# Side-chain swaps in a minibinder against a YCII-related domain-containing protein

The target was a YCII-related domain-containing protein from Pseudomonadota.

Target sequence: MKYMLAIFEDEANYPGGEDGEAWRAVLGKHMAFGGALAQAGVEFSGAGLHLSHSATTVRTAADGSQAVHDGPYAETKELLGGFYVIEVASLDEAIAWAKQVPHGAHGAVEVRPVLGMPG

Starting binder sequence: HRENTAEIFEELFEWILDEIDKAKDPEEFIEIFEEALERFLEHTDNEAQQRYFIQQVKFLFDLYKDRNEDEEFKDILDDRYEKLIRRVLRRLRR

Nothing was measured in the laboratory, and all structures and effects on binding were computed predictions.

## 1. Tyr52→His

With Tyr52→His in the binder's third helix, recognition of the target was predicted to deteriorate. The swap replaced a large aromatic ring with a smaller, more polar one. Neither version could be placed reliably on the target, so no contact explained the decline. The starting sequence remained the parent, the best design so far and the basis for the next swap.

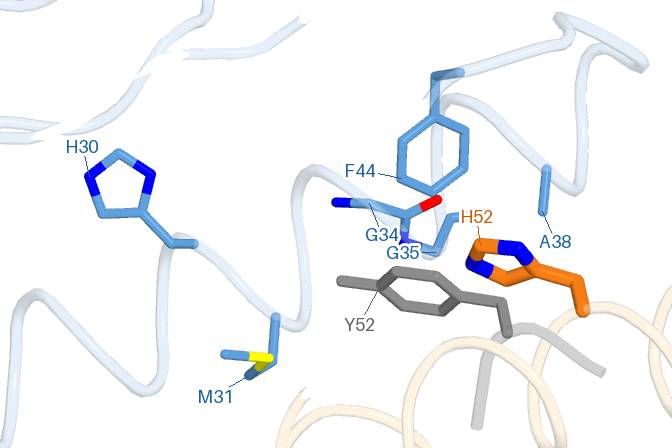
Tyr52→His near target His30, Met31, Gly34, Gly35, Ala38 and Phe44, with the old side chain in gray, the new one in orange and target residues in blue. Dashes in these pictures mark polar contacts in a single prediction; the text counts only contacts that most of the models share.

## 2. Leu63→Phe

Leu63→Phe, also in helix 3, seemed not to matter for predicted binding. The side chain stayed hydrophobic but became larger and aromatic. The binder's position on the target was uncertain before and after, so the design said little about how a ring would fit here. Leucine was kept.

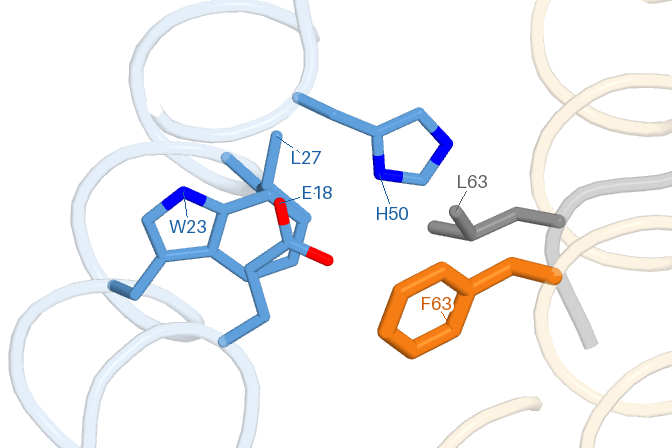
Leu63→Phe with target Glu18, Trp23, Leu27 and His50.

## 3. Phe13→Lys

Phe13→Lys in helix 1 was predicted to make a looser binder than the parent. Replacing an aromatic ring with a flexible, charged chain may have cost hydrophobic packing, but neither design had a dependable binding geometry in which to check this. The swap was dropped.

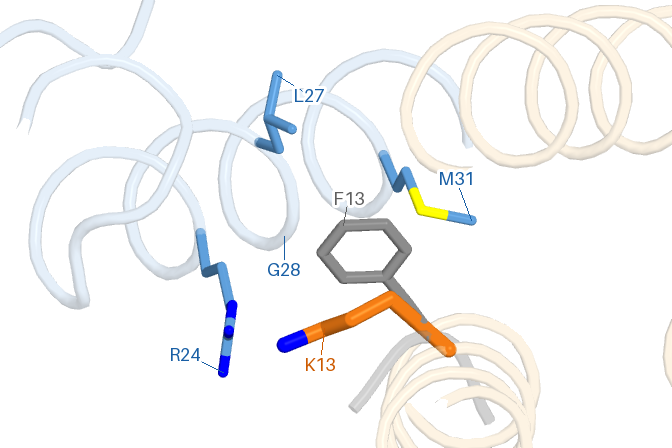
Phe13→Lys with target Arg24, Leu27, Gly28 and Met31.

## 4. Phe9→Ile

The helix 1 variant Phe9→Ile showed a gain in computed affinity. Whereas the parent had no well-defined placement, this design settled on the target with Ile9 against target Met31. The smaller, branched side chain plausibly fitted beside the methionine more easily than the ring had, while keeping the patch nonpolar. This design became the parent.

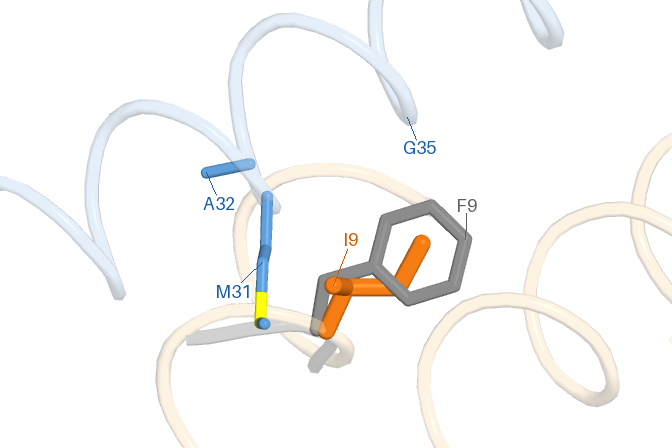
Phe9→Ile with target Met31, Ala32 and Gly35.

## 5. Arg67→Met

The predicted effect of Arg67→Met in helix 3, judged against the parent, was neutral. Arg67 had formed a salt bridge with target Asp19 while lying near the like charge of target Arg24. Methionine made no lasting contact, and the bridge from binder Asp21 to target Arg24 also disappeared. Lost attraction and relieved repulsion may have roughly cancelled. Arginine stayed.

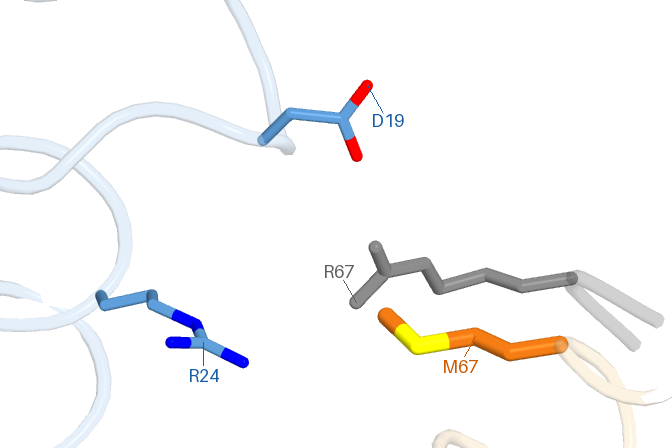
Arg67→Met with target Asp19 and Arg24.

## 6. Asp66→Arg

With Asp66→Arg in helix 3, recognition was expected to continue essentially unaltered. Aspartate had made no consistent contact with the target, and the longer arginine only grazed target His50. The position was apparently too peripheral for even a charge reversal to matter, and the swap was not kept.

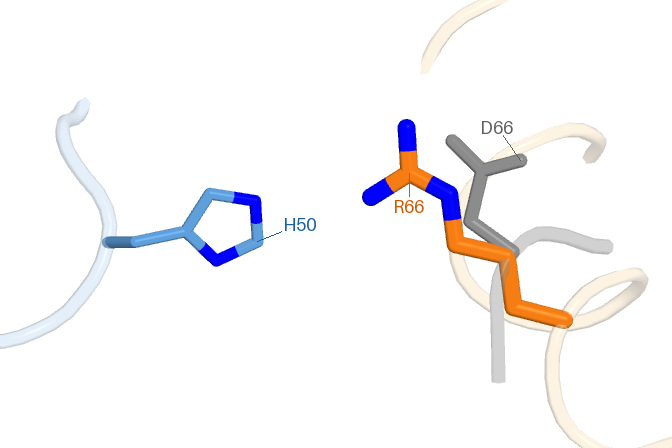
Asp66→Arg with target His50.

## 7. Gln56→Ser

Gln56→Ser in helix 3 appeared to make little difference to modelled binding. Both side chains only brushed target Met31, although binder Leu60 lost its packing against that methionine. The long amide side chain therefore seemed dispensable. The parent kept glutamine.

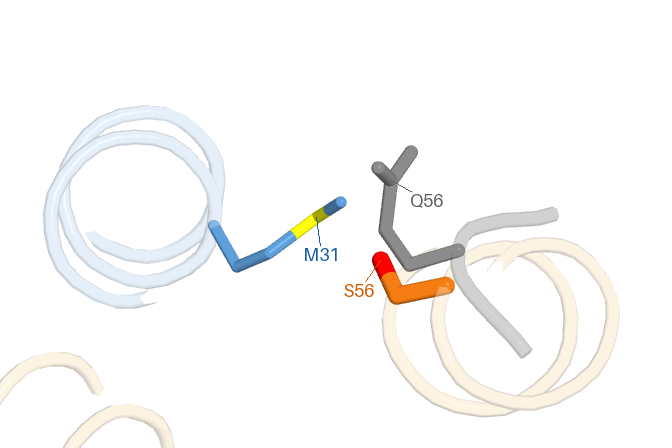
Gln56→Ser with target Met31.

## 8. Asp21→Pro

Asp21→Pro in helix 1 was predicted to leave the binder neither tighter nor looser than the parent. The salt bridge from Asp21 to target Arg24 was lost, and proline supplied no contact in its place. Binder Arg67, however, no longer sat close to the positive charge of that same arginine, which may have offset the loss. Aspartate was retained.

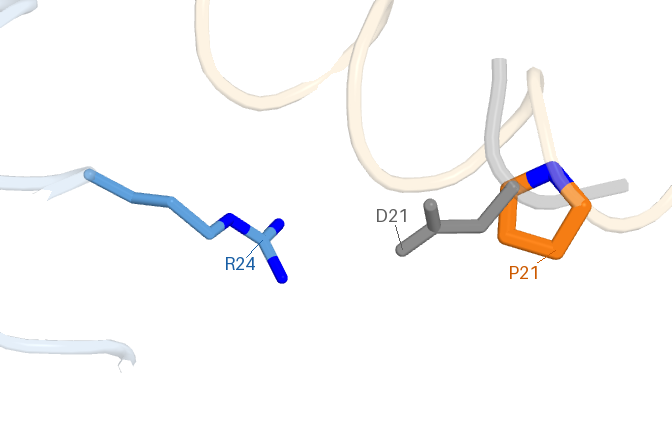
Asp21→Pro with target Arg24.

## 9. Asn4→Tyr

The variant Asn4→Tyr, in a loop near the binder's N terminus, showed no clear change in computed affinity. Asparagine had lightly touched target Gln39, and tyrosine found no stable partner on the target. The added aromatic surface apparently went unused, and the parent was unchanged.

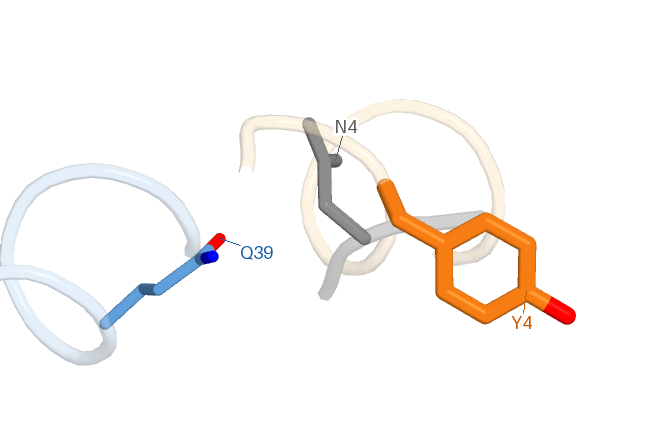
Asn4→Tyr with target Gln39.

## 10. Leu63→Pro

The effect of Leu63→Pro on predicted binding was a large reduction. In the parent, Leu63 rested against target Trp23, whereas the proline design could no longer be positioned with confidence. Proline lacks the backbone amide hydrogen that a helix relies on, so it probably distorted helix 3 as well as removing a hydrophobic contact. The swap was discarded.

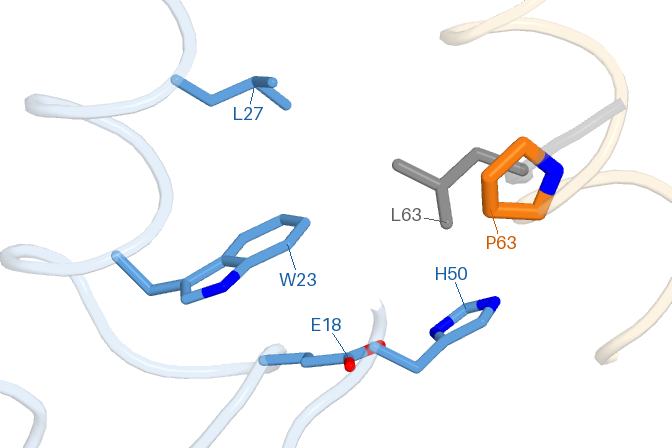
Leu63→Pro, laid onto the parent's pose, with target Glu18, Trp23, Leu27 and His50.

## 11. Leu60→Ile

With Leu60→Ile in helix 3, predicted recognition of the target stayed about the same. Both isomers lay against target Met31, which suggested that this nonpolar contact was insensitive to where the side chain branched. Leucine was kept.

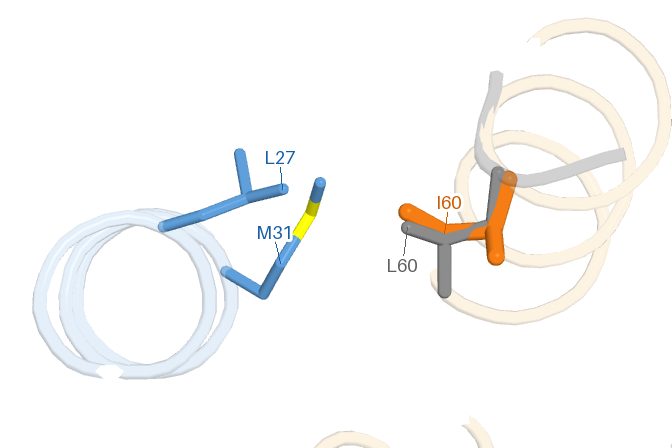
Leu60→Ile with target Leu27 and Met31.

## 12. Gln56→His

Gln56→His seemed to hurt modelled binding. Glutamine had made glancing contact with target Met31, and with histidine the binder's placement became uncertain. Since serine had been tolerated on the same parent, a rigid ring may have been harder to accommodate here than a small or flexible side chain. The swap was not carried forward.

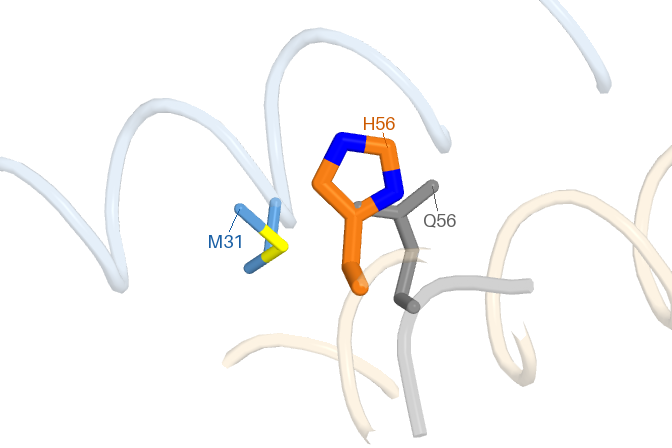
Gln56→His with target Met31.

## 13. Gln49→Val

Gln49→Val in helix 3 was predicted to make a much tighter binder than the parent. Glutamine had only skimmed target Ala38 and Gln39, whereas valine packed against both. Helix 1 also gained a hydrogen bond from binder Thr5 to target Gln39 and a salt bridge from binder Glu10 to target Lys29.

A compact, nonpolar side chain plausibly suited the alanine methyl group and the aliphatic part of the target glutamine, and may have let both binder helices seat more closely. This design became the parent, carrying Ile9 and Val49.

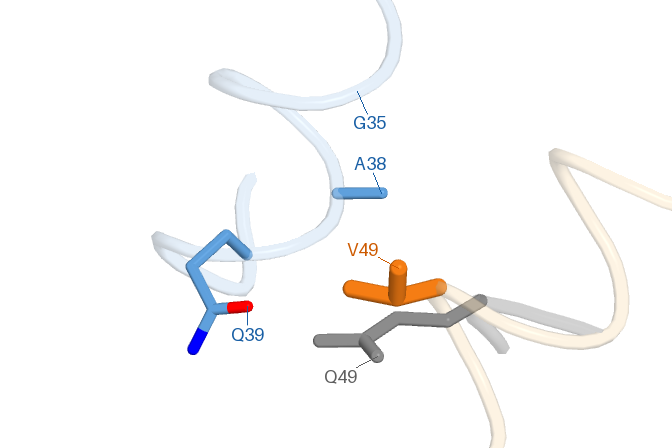
Gln49→Val with target Gly35, Ala38 and Gln39.

## 14. Leu17→Phe/Gln56→Ser

The double variant Leu17→Phe/Gln56→Ser showed a gain in predicted affinity. In helix 1, Leu17 had lain against target Arg24 and made a backbone hydrogen bond to it, while Phe17 spanned both target Arg24 and Leu27. Position 56 still scarcely reached target Met31. Elsewhere, binder Leu63 gained packing against target Trp23, binder Tyr64 gained packing and a hydrogen bond with target Arg24, and binder Leu60 lost its contact with target Met31.

The wider reach of the ring was a plausible source of the gain, since Gln56→Ser alone had been neutral in design 7. That result came from an earlier parent, however, and Phe17 was never tested alone. Both swaps passed into the new parent.

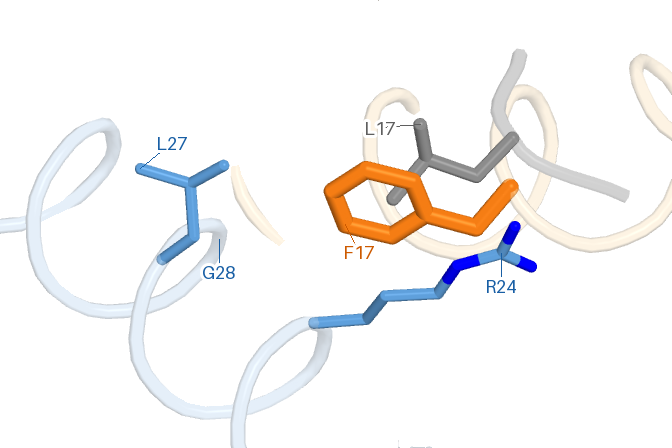
Leu17→Phe with target Arg24, Leu27 and Gly28.

## 15. Ala6→Leu/Val49→Asn

Judged against the parent, Ala6→Leu/Val49→Asn brought a large reduction in computed binding. In helix 1, Ala6 had sat against target Ala32, whereas leucine lay against target Gly35, Ala36 and Gln39. Asn49 kept contact with target Gln39 and hydrogen-bonded to it, but gave up valine's packing against target Ala38. Binder Thr5 lost its hydrogen bond to target Gln39, and binder Ile9 and Tyr64 lost packing against target Ala32 and Arg24, respectively.

The bulkier leucine may have pushed the helices apart, and asparagine may have been too polar for its site, but the two effects could not be separated. Neither swap was kept.

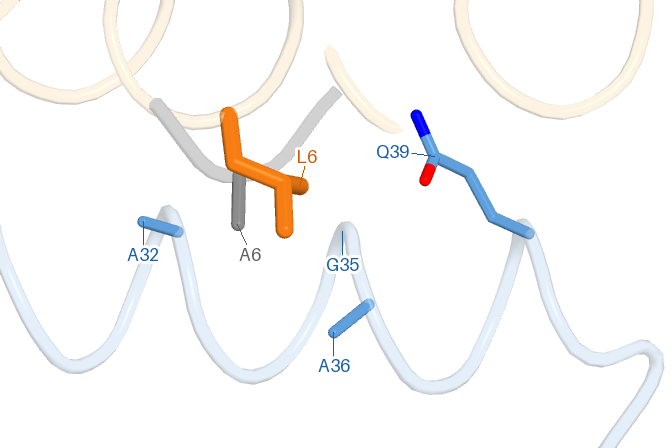
Ala6→Leu with target Ala32, Gly35, Ala36 and Gln39.

## 16. Phe13→Lys/Ser56→Thr

With Phe13→Lys/Ser56→Thr, recognition was predicted to deteriorate sharply. Phe13 had rested on target Met31, and lysine contacted both that residue and target Gly28. Thr56 met target Met31 more fully than serine had, and binder Leu60 regained contact with it. Yet binder Tyr64 lost its hydrogen bond and packing with target Arg24, and binder Arg67 lost its hydrogen bond to the backbone of target Glu18.

A charge placed in a nonpolar patch was a likely cost, in keeping with the decline for Phe13→Lys alone in design 3, although threonine could also have contributed. The parent was retained.

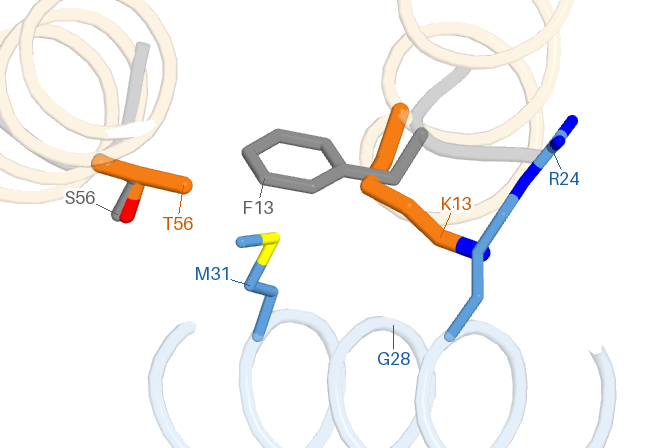
Phe13→Lys/Ser56→Thr with target Arg24, Gly28 and Met31.

## 17. Val49→Arg

Val49→Arg appeared to weaken predicted binding. Arginine still lay against target Gln39 but no longer against target Ala38, and a new backbone hydrogen bond from binder Thr5 to target Gln39 did not compensate. Like glutamine and asparagine, arginine failed to pack against the alanine, which supported the inference that this site preferred a compact hydrophobic group. Valine stayed.

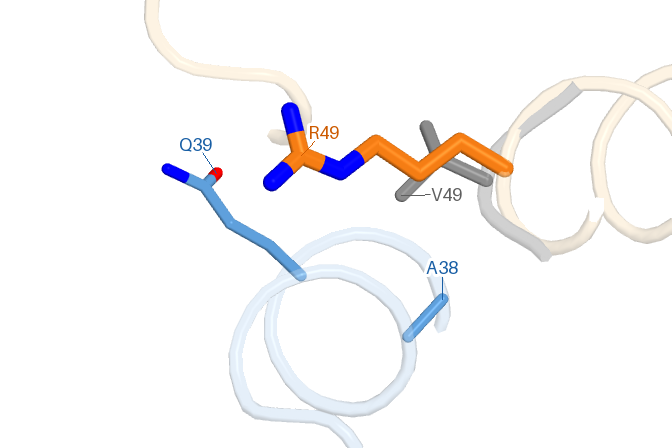
Val49→Arg with target Ala38 and Gln39.

## 18. Tyr52→His

The variant Tyr52→His, made this time on the current parent, showed a gain in computed affinity. Tyrosine had hydrogen-bonded to the backbone of target Met31 and covered target Met31, Gly34, Gly35, Ala38 and Phe44. Histidine packed only against target Gly34, Gly35 and Phe44, but it kept the hydrogen bond and added another to the backbone of Gly35. Binder Ser56 also came to rest against target Met31.

Glycines leave the backbone of a helix exposed, which plausibly suited a smaller, polar ring. The same swap had been unfavorable in design 1, so its benefit probably depended on the intervening swaps having seated the binder. This design became the parent.

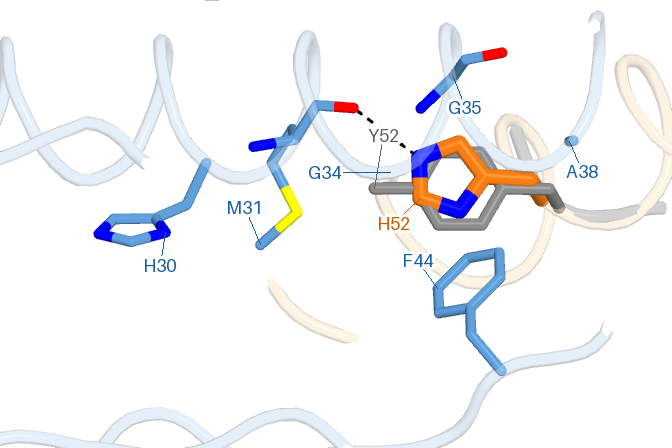
Tyr52→His with target His30, Met31, Gly34, Gly35, Ala38 and Phe44.

## 19. Asp25→Thr

The effect of Asp25→Thr on predicted binding was neutral. The position lay in a binder loop, and neither side chain engaged the target consistently, so removing the charge presumably left the interface undisturbed. The swap was not adopted.

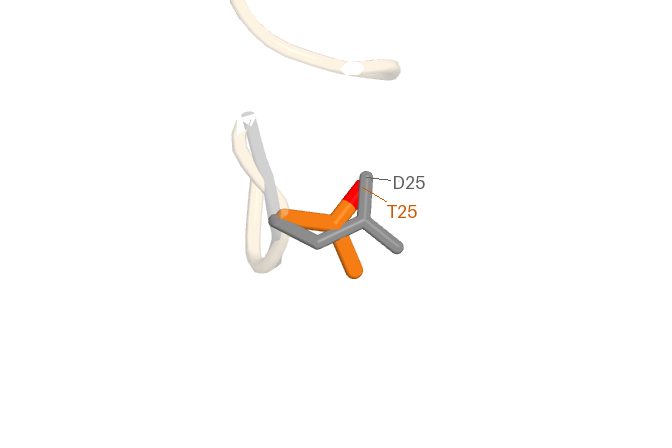
Asp25→Thr, with no target residue near enough to be drawn.

## The final design and what the predictions favored

Design 18 was the best overall, combining Phe9→Ile/Leu17→Phe/Gln49→Val/Tyr52→His/Gln56→Ser. It was predicted to bind far better than the starting design, through a confidently modelled interface.

Final binder sequence: HRENTAEIIEELFEWIFDEIDKAKDPEEFIEIFEEALERFLEHTDNEAVQRHFIQSVKFLFDLYKDRNEDEEFKDILDDRYEKLIRRVLRRLRR

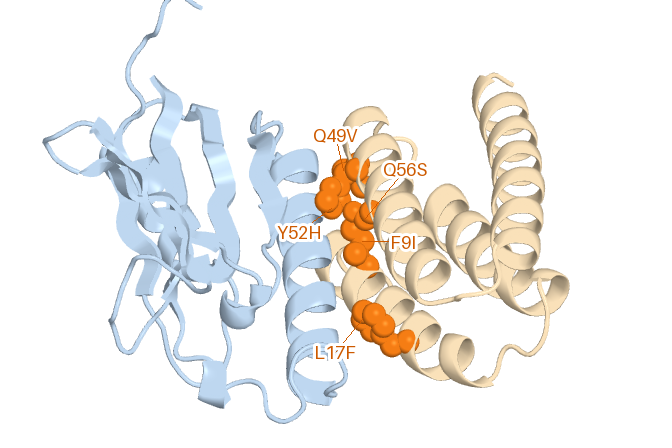
The whole final complex, with the target in pale blue, the binder in pale orange and side chains that differ from the start as orange spheres.

The predictions favored a mostly nonpolar face, formed by binder helices 1 and 3, against the target helix around Met31. Binder Ile9, Phe13, Ser56 and Phe59 gathered around that methionine, and the small Ala6 met target Ala32. Toward one end, binder Phe17 covered target Arg24 and Leu27, and binder Leu63 met target Trp23. Toward the other, the preferred residues were a compact hydrophobic Val49 against target Ala38 and Gln39 and, once the binder was seated, a hydrogen-bonding His52 over target Gly34 and Gly35.

Polar contacts bordered this face, pairing binder Thr5 with target Gln39, binder Glu10 with target Lys29, binder Asp21 and Tyr64 with target Arg24, and binder Arg67 with target Glu18 and Asp19. Of these, Asp21 and Arg67 had each been replaceable on an earlier parent at little predicted cost.

In the binder, the predictions disfavored lysine at position 13, proline at 63, histidine at 56, and polar or charged side chains at 49, and they preferred isoleucine to the larger phenylalanine at 9. Extra bulk at position 6 was also suspect, although it was tested only alongside another swap.